Researcher: The site on this bacterial DUF86 domain-containing protein sets aromatic, aliphatic and charged helix residues beside a polar loop. How does a nanobody satisfy such mixed chemistry?

The target is: MTNPSPLPRLTDIVEAIERIYKALGNISTFDDFKTDWQLQWIVERGVEIVSEASRHLSVELKERHPDIPWPKVAGIGNIIRHDYENVSLPIMWRLLEEYLPALEKVCRHELEVEIARRKTQQ

The starting nanobody is: QVQLAESGGGLVQPGGSLRLSCSASGGLFVLFTMGWYRQAPGKQRELVASIEGGSSTDTNYADSVKGRFTISRDNVEKRVYLEMNNLKPEDTAVYYCNAKNNKREYWGQGTQVTVSS

Predicted starting complex, target first:
């Protein structure tokens, strides 16, 4: 009994996070983020990708990393799609500041594990 | 605003080791280039080591510390470290944590490192 490979979804998450960091560049405060609608749109799309990809990760993978607030990560995409921009900006900023670094670390680790597992199966 | 706090300084004999730590609060820590600078009495502040943020984690070292010092960062805990090995009397200085990007630069208050027999 095997789960589908997490490789495509983990790759999507890591790549989206890298692009979010690149787009943020020199932004360091919420006020800077709040006043830049073009940056908000880029980050919003990146966060939506992260959120959707995370929903396709297995329960087993998520249980290995209980410190990640997986329901909050999964839920941010719905908030963005069905909410007013002013409500979603603070929530997006908290994801960027507090959760994204931990999520990136976890996803890179799980990528390494999956790549190593595939090599031993060759 | 970003606030930086150093720890781990102290008195050590030549050849000894210390590990400096800097904790950061506020801002997007992951995006800052983090660095350690030092200033000995009567001298100008000089870069000791830096580590880039974002997608790149490239490091840079002053020639006088290459091979003896190692900078690293923990983006989850928002900390940057300087492992200092084979310490020499000329490493005696106040060590400062630094965080910067193209728009802003922040400094800690400093921690004293003294290498003396």
């Amino acid at each position: 009994m095997t789960n589908p490979s997490p490789l495509p979804r983990l790759t999507d998450i890591v790549e989206a996070i890298e692009r979010i960091y690149k787009a943020l560049g020199n932004i360091s405060t919420f006020d800077d983020f709040k006043t830049d609608w073009q940056l908000q749109w880029i980050v919003e799309r990146g966060v939506e990708i992260v959120s959707e990809a995370s929903r396709h990760l297995s329960v087993e993978l998520k249980e290995r990393h209980p410190d990640i607030p997986w329901p909050k990560v999964a839920g941010i995409g719905n908030i963005i799609r069905h909410d007013y921009e002013n409500v979603s900006l603070p929530i997006m900023w908290r994801l960027l500041e507090e959760y994204l670094p931990a999520l990136e670390k976890v996803c890179r680790h799980e990528l390494e594990v999956e790549i190593a597992r595939r090599k031993t199966q060759q | 605003q970003v606030q930086l706090a150093e720890s781990g300084g102290g008195l050590v004999q030549p050849g000894g080791s210390l590990r400096l730590s800097c904790s950061a609060s506020g801002g997007l820590f992951v995006l800052f280039t983090m660095g350690w600078y030092r200033q000995a009495p009567g001298k100008q502040r000089e870069l000791v080591a830096s580590i880039e943020g974002g997608s790149s984690t490239d490091t840079n070292y002053a020639d006088s510390v290459k091979g003896r010092f190692t900078i690293s960062r923990d983006n989850v805990e928002k900390r940057v470290y300087l492992e200092m090995n084979n310490l020499k009397p000329e490493d005696t200085a106040v060590y400062y944590c630094n965080a910067k990007n193209n728009k802003r630069e922040y400094w800690g208050q400093g921690t004293q490192v003294t290498v003396s027999s």

Modeller: Nothing here is measured; structures and binding effects alike come from a model. Numbering is sequential along each chain, without an antibody scheme.

In the binder's CDR1 loop, Leu28 rests against target Trp93, Leu96 and Glu97, Val30 against Tyr21, Leu31 against Tyr21 and Leu24, and Phe32 against Ser28. Its CDR3 loop meets target Asn26, Ser28 and Asp32.

Researcher: What happens with glycine 26 to asparagine plus valine 30 to tyrosine, both in CDR1?

Modeller: Predicted binding is reduced. Gly26 grazes target Glu97 in the parent and Val30 touches Tyr21, but the new design has no reliable placement. Tyrosine may be too bulky, though the edits cannot be separated.

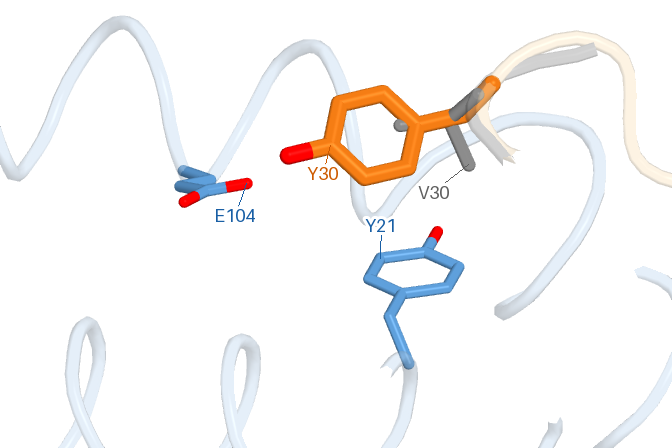
Valine 30 to tyrosine near target Tyr21 and Glu104, with the old side chain gray, the new one orange and target residues blue. Here and below, any dashes link polar atoms that lie close in one sampled model; the text goes by what most predictions agree on, which may be fewer bonds.

Researcher: And asparagine 102 to glutamine, in CDR3?

Modeller: Predicted binding is essentially unchanged. Both amides lie against target Asn26 and hydrogen-bond to it, Asn102 through its backbone, so the extra length seems immaterial. The parent stays.

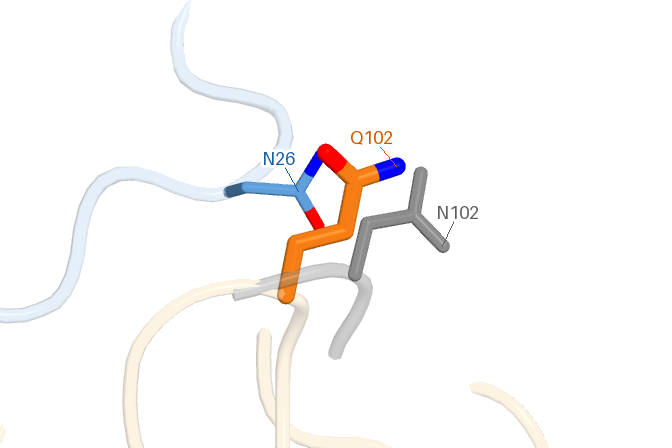
Asparagine 102 to glutamine, with target Asn26.

Researcher: What about valine 30 to tryptophan?

Modeller: That is expected to be a weaker binder. Valine's contact with target Tyr21 gives way to an uncertain pose, suggesting that a large, rigid ring fits poorly here.

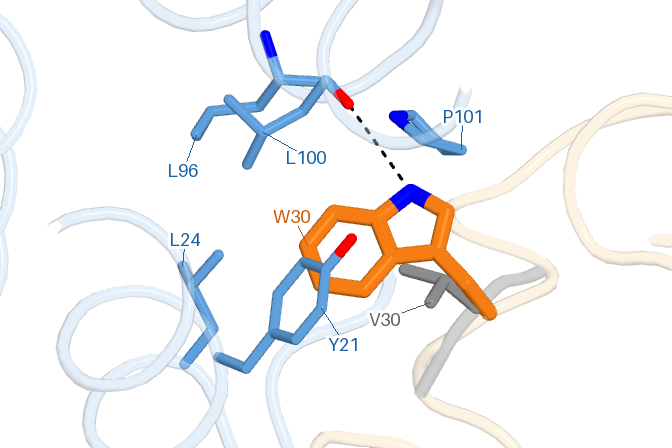
Valine 30 to tryptophan, with target Tyr21, Leu24, Leu96 and Pro101.

Researcher: Glycine 26 to methionine?

Modeller: The score hardly moves, so the parent stands. Glycine only brushes target Glu97, and methionine finds no lasting partner, so this position probably contributes little.

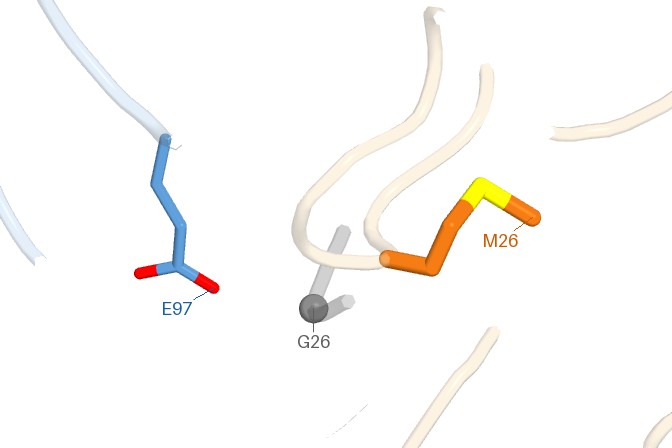
Glycine 26 to methionine, with target Glu97.

Researcher: How does glycine 27 to leucine fare with leucine 31 to tryptophan?

Modeller: It is far inferior by the score. In the parent, Gly27 skims target Ser28 and Glu97, while Leu31 meets Tyr21 and Leu24. With both enlarged, the model cannot settle on a pose; either could crowd the interface.

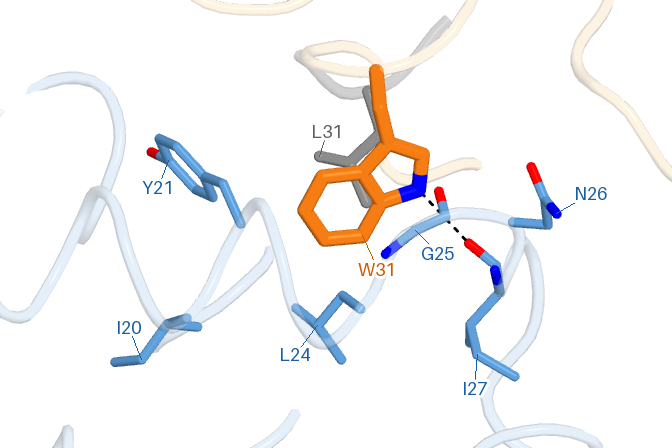
Leucine 31 to tryptophan, with target Tyr21, Leu24, Gly25 and Ile27.

Researcher: In CDR3, what does arginine 104 to proline do?

Modeller: It is expected to hurt. Arginine hydrogen-bonds to target Ser28 and forms a salt bridge with Asp32, whereas proline just grazes Ser28. Binder Lys103 also loses contact with target Asn26, so proline's rigid backbone may distort the loop.

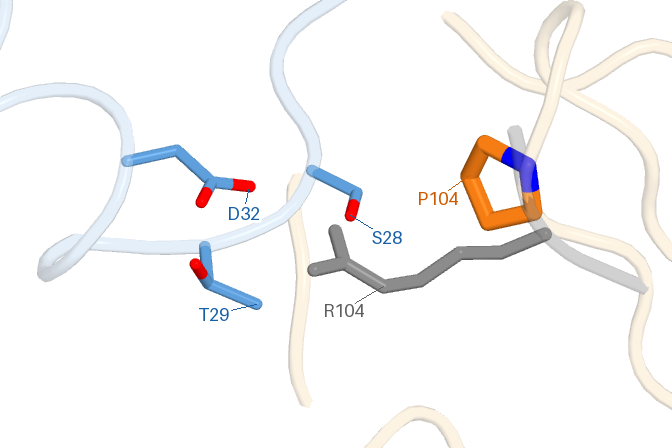
Arginine 104 to proline, with target Ser28, Thr29 and Asp32.

Researcher: Valine 30 to alanine, together with tyrosine 106 to leucine in CDR3?

Modeller: Predicted binding is reduced, and the pose becomes uncertain. Alanine offers target Tyr21 less surface than valine, which may matter, but Tyr106, lightly touching target Ser28 in the parent, changes too.

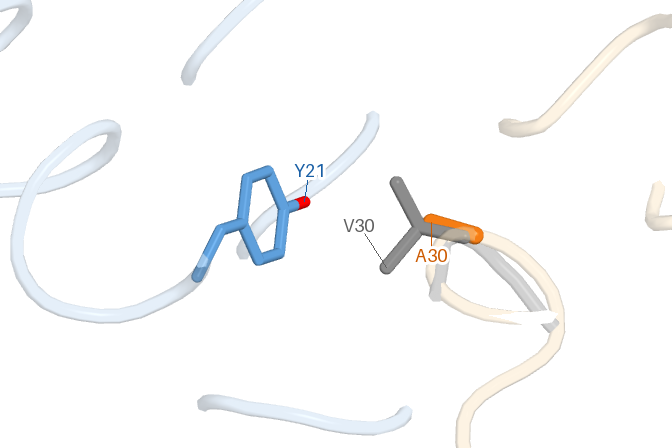
Valine 30 to alanine, with target Tyr21.

Researcher: What about leucine 28 to glutamate?

Modeller: Expect a much weaker binder. Leucine nestles against target Trp93, Leu96 and Glu97, while the glutamate design has no dependable pose. Burying a negative charge against nonpolar groups, beside another acid, is probably costly.

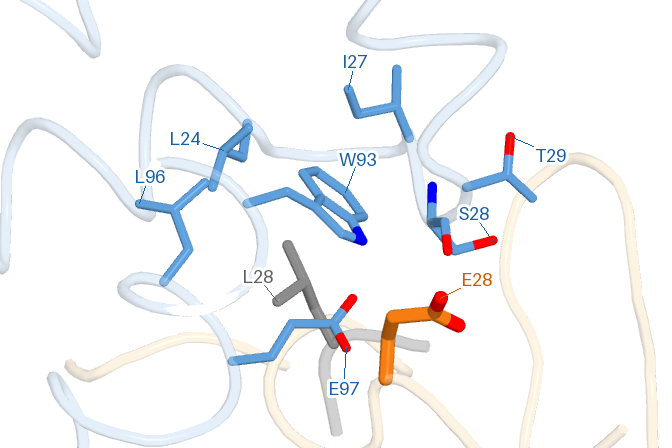
Leucine 28 to glutamate, with target Trp93, Leu96 and Glu97.

Researcher: And leucine 28 to lysine with leucine 31 to glycine?

Modeller: Predicted binding is sharply reduced, with no credible pose. The edits remove the leucines covering target Trp93 and Leu96, and Tyr21 and Leu24. Dislike of charge at binder position 28 would fit, but neither edit is isolated.

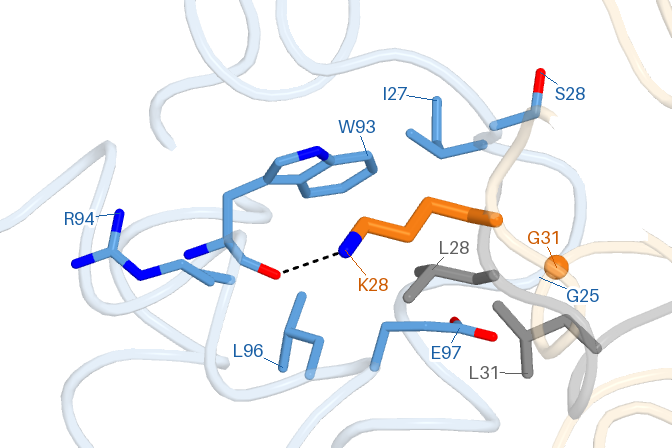
Leucine 28 to lysine and leucine 31 to glycine, with target Gly25, Trp93, Leu96 and Glu97.

Researcher: Lysine 103 to asparagine, in CDR3?

Modeller: It is about level by the score and is not kept. Asparagine retains lysine's contact with target Asn26 and adds a hydrogen bond to its backbone, which may merely replace one to water.

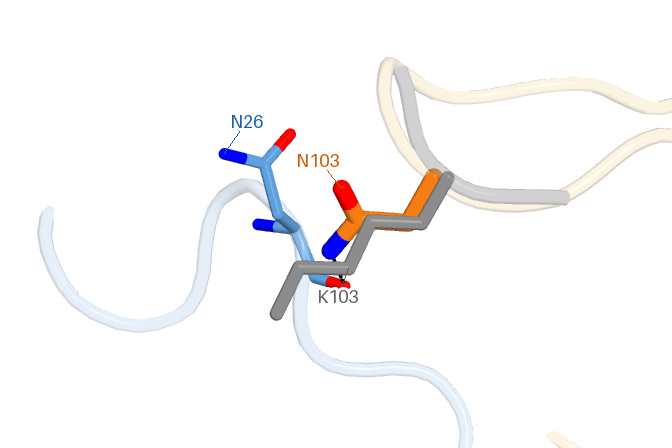
Lysine 103 to asparagine, with target Asn26.

Researcher: Phenylalanine 32 to arginine, in CDR1?

Modeller: The edit is expected to hurt. Phenylalanine sits against target Ser28, which arginine scarcely reaches. A flexible, charged chain seems a poor substitute for the ring.

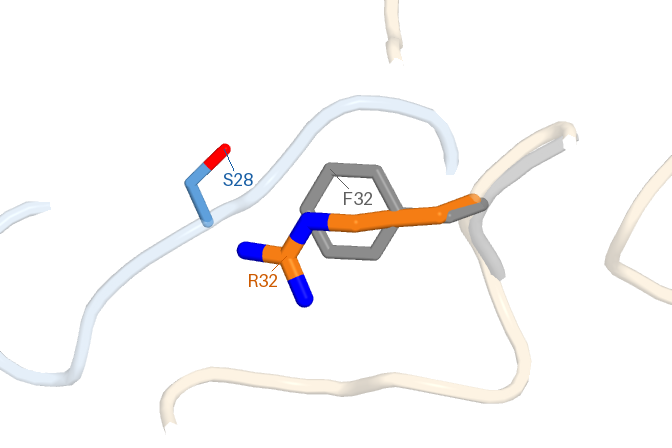
Phenylalanine 32 to arginine, with target Ser28.

Researcher: What about leucine 31 to serine?

Modeller: Predicted binding is improved, and this design becomes the parent. Leucine's packing on target Tyr21 and Leu24 is exchanged for a hydrogen bond to the backbone of Ile27. In the binder's framework, Val76 gains contact with target Pro101, and Lys78 bonds to the Glu97 backbone. The small hydroxyl side chain probably suits the loop and lets the binder settle differently.

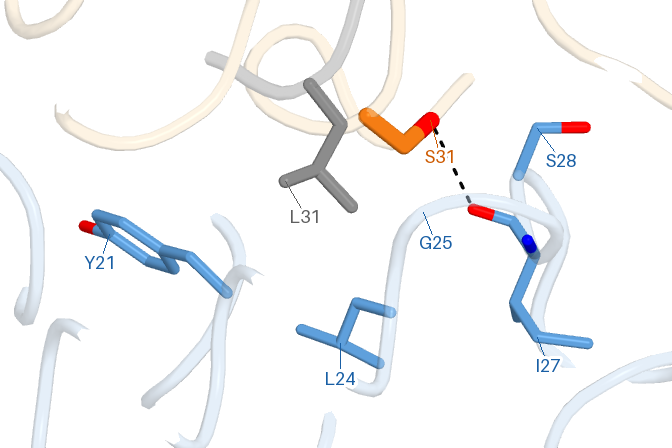
Leucine 31 to serine, with target Tyr21, Leu24, Gly25 and Ile27.

Researcher: On that parent, phenylalanine 32 to arginine with glycine 54 to serine in CDR2?

Modeller: This design is far inferior by the score. The parent has Phe32 on target Ser28 and Gly54 just touching Tyr21; now no pose is trustworthy. Arginine already hurts predicted binding alone in the earlier parent, but serine's share is unknown.

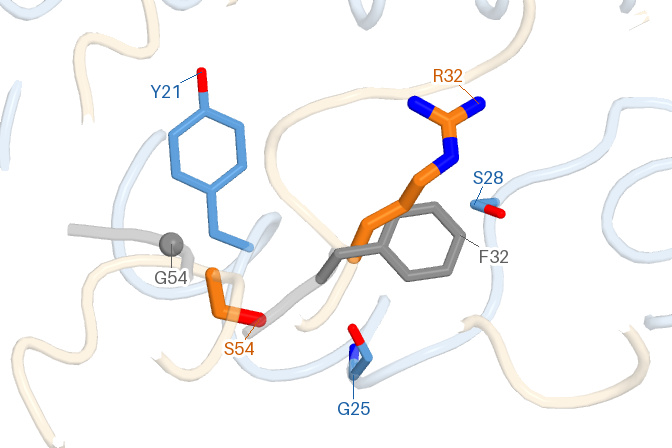
Glycine 54 to serine and phenylalanine 32 to arginine, with target Tyr21, Gly25 and Ser28.

Researcher: Valine 30 to methionine, with asparagine 101 to aspartate in CDR3?

Modeller: The result is expected to be a stronger binder, and both edits carry forward. Methionine keeps valine's contact with target Tyr21 and reaches Pro101, perhaps by flexing where rings cannot. Asn101 only skims the target loop, whereas aspartate rests on Asn26 and Ser28 and hydrogen-bonds to Ser28.

Binder Ser31 gains hydrogen bonds with target Gly25 and Asn26. Meanwhile binder Leu28 loses a contact the parent makes with target Leu24, and Asn102 its bond to Asn26. Neither edit can take sole credit.

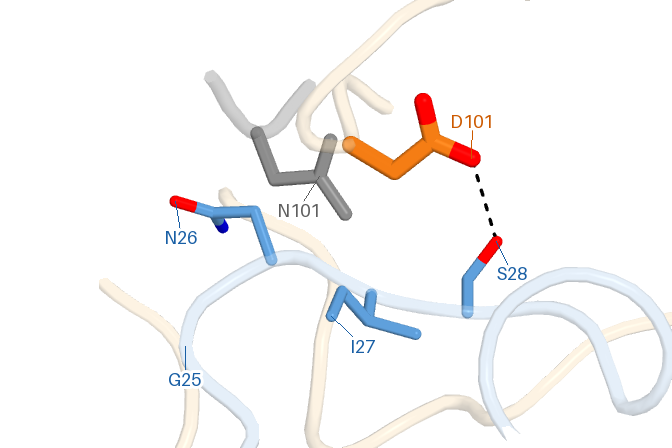
Asparagine 101 to aspartate, with target Gly25, Asn26, Ile27 and Ser28.

Researcher: Arginine 104 to glycine?

Modeller: It is expected to help, giving a new parent. Arginine's salt bridge with target Asp32 disappears and glycine makes no persistent contact, but binder Asn102 now hydrogen-bonds to Asp32. Glycine may let the loop adjust in a way proline cannot, although those edits have different parents.

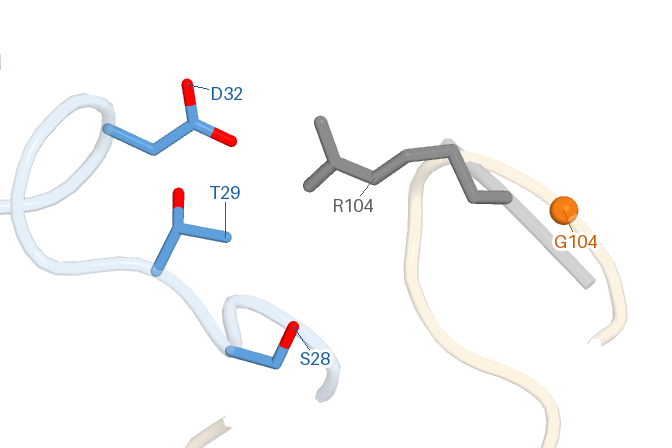
Arginine 104 to glycine, with target Ser28, Thr29 and Asp32.

Researcher: Lysine 103 to arginine?

Modeller: Predicted binding is about the same, so lysine stays. Either cation forms a salt bridge with target Asp32. Binder Ser31 loses its backbone bond to target Asn26, at no evident cost.

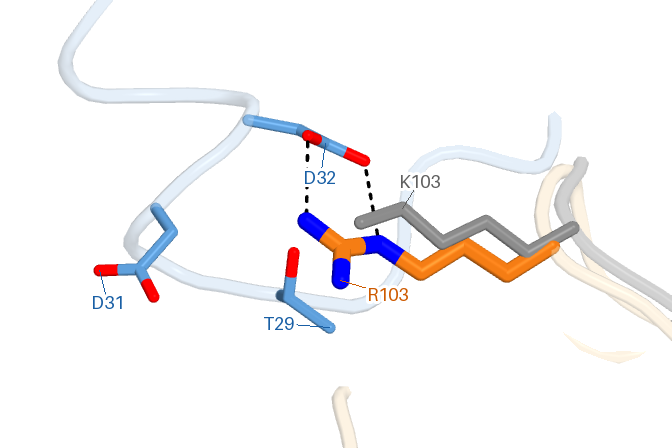
Lysine 103 to arginine, with target Thr29, Asp31 and Asp32.

Researcher: Which design is best overall?

Modeller: The one combining valine 30 to methionine, leucine 31 to serine, asparagine 101 to aspartate and arginine 104 to glycine. It is far superior to the start by the score, with a confidently predicted interface.

Its sequence is: QVQLAESGGGLVQPGGSLRLSCSASGGLFMSFTMGWYRQAPGKQRELVASIEGGSSTDTNYADSVKGRFTISRDNVEKRVYLEMNNLKPEDTAVYYCNAKDNKGEYWGQGTQVTVSS

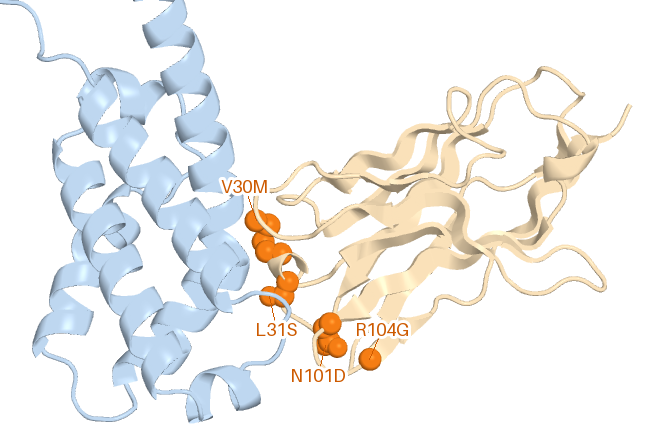
The whole final complex, with the target pale blue, the binder pale orange and side chains differing from the start as orange spheres.

Researcher: So what does this target want from a binder?

Modeller: The predictions favor nonpolar side chains on the helices: binder Leu28 against target Trp93 and Leu96, and flexible Met30 against Tyr21 and Pro101. Around them, binder Ser55 bonds to target Glu104, Val76 rests on Ala102 and Lys105, and Lys78 bonds to the Glu97 backbone.

Along the target loop, they favor compact hydrogen-bonding partners: binder Ser31 for the Gly25 and Ile27 backbone, Asp101 for Ser28, and Asn102 for Asn26 and nearby Asp32. Binder Phe32 covers target Ser28, lysine or arginine at 103 pairs with Asp32, and glycine suits 104.

In the binder, they argue against charge at 28, large rings at 30, arginine at 32 and proline at 104.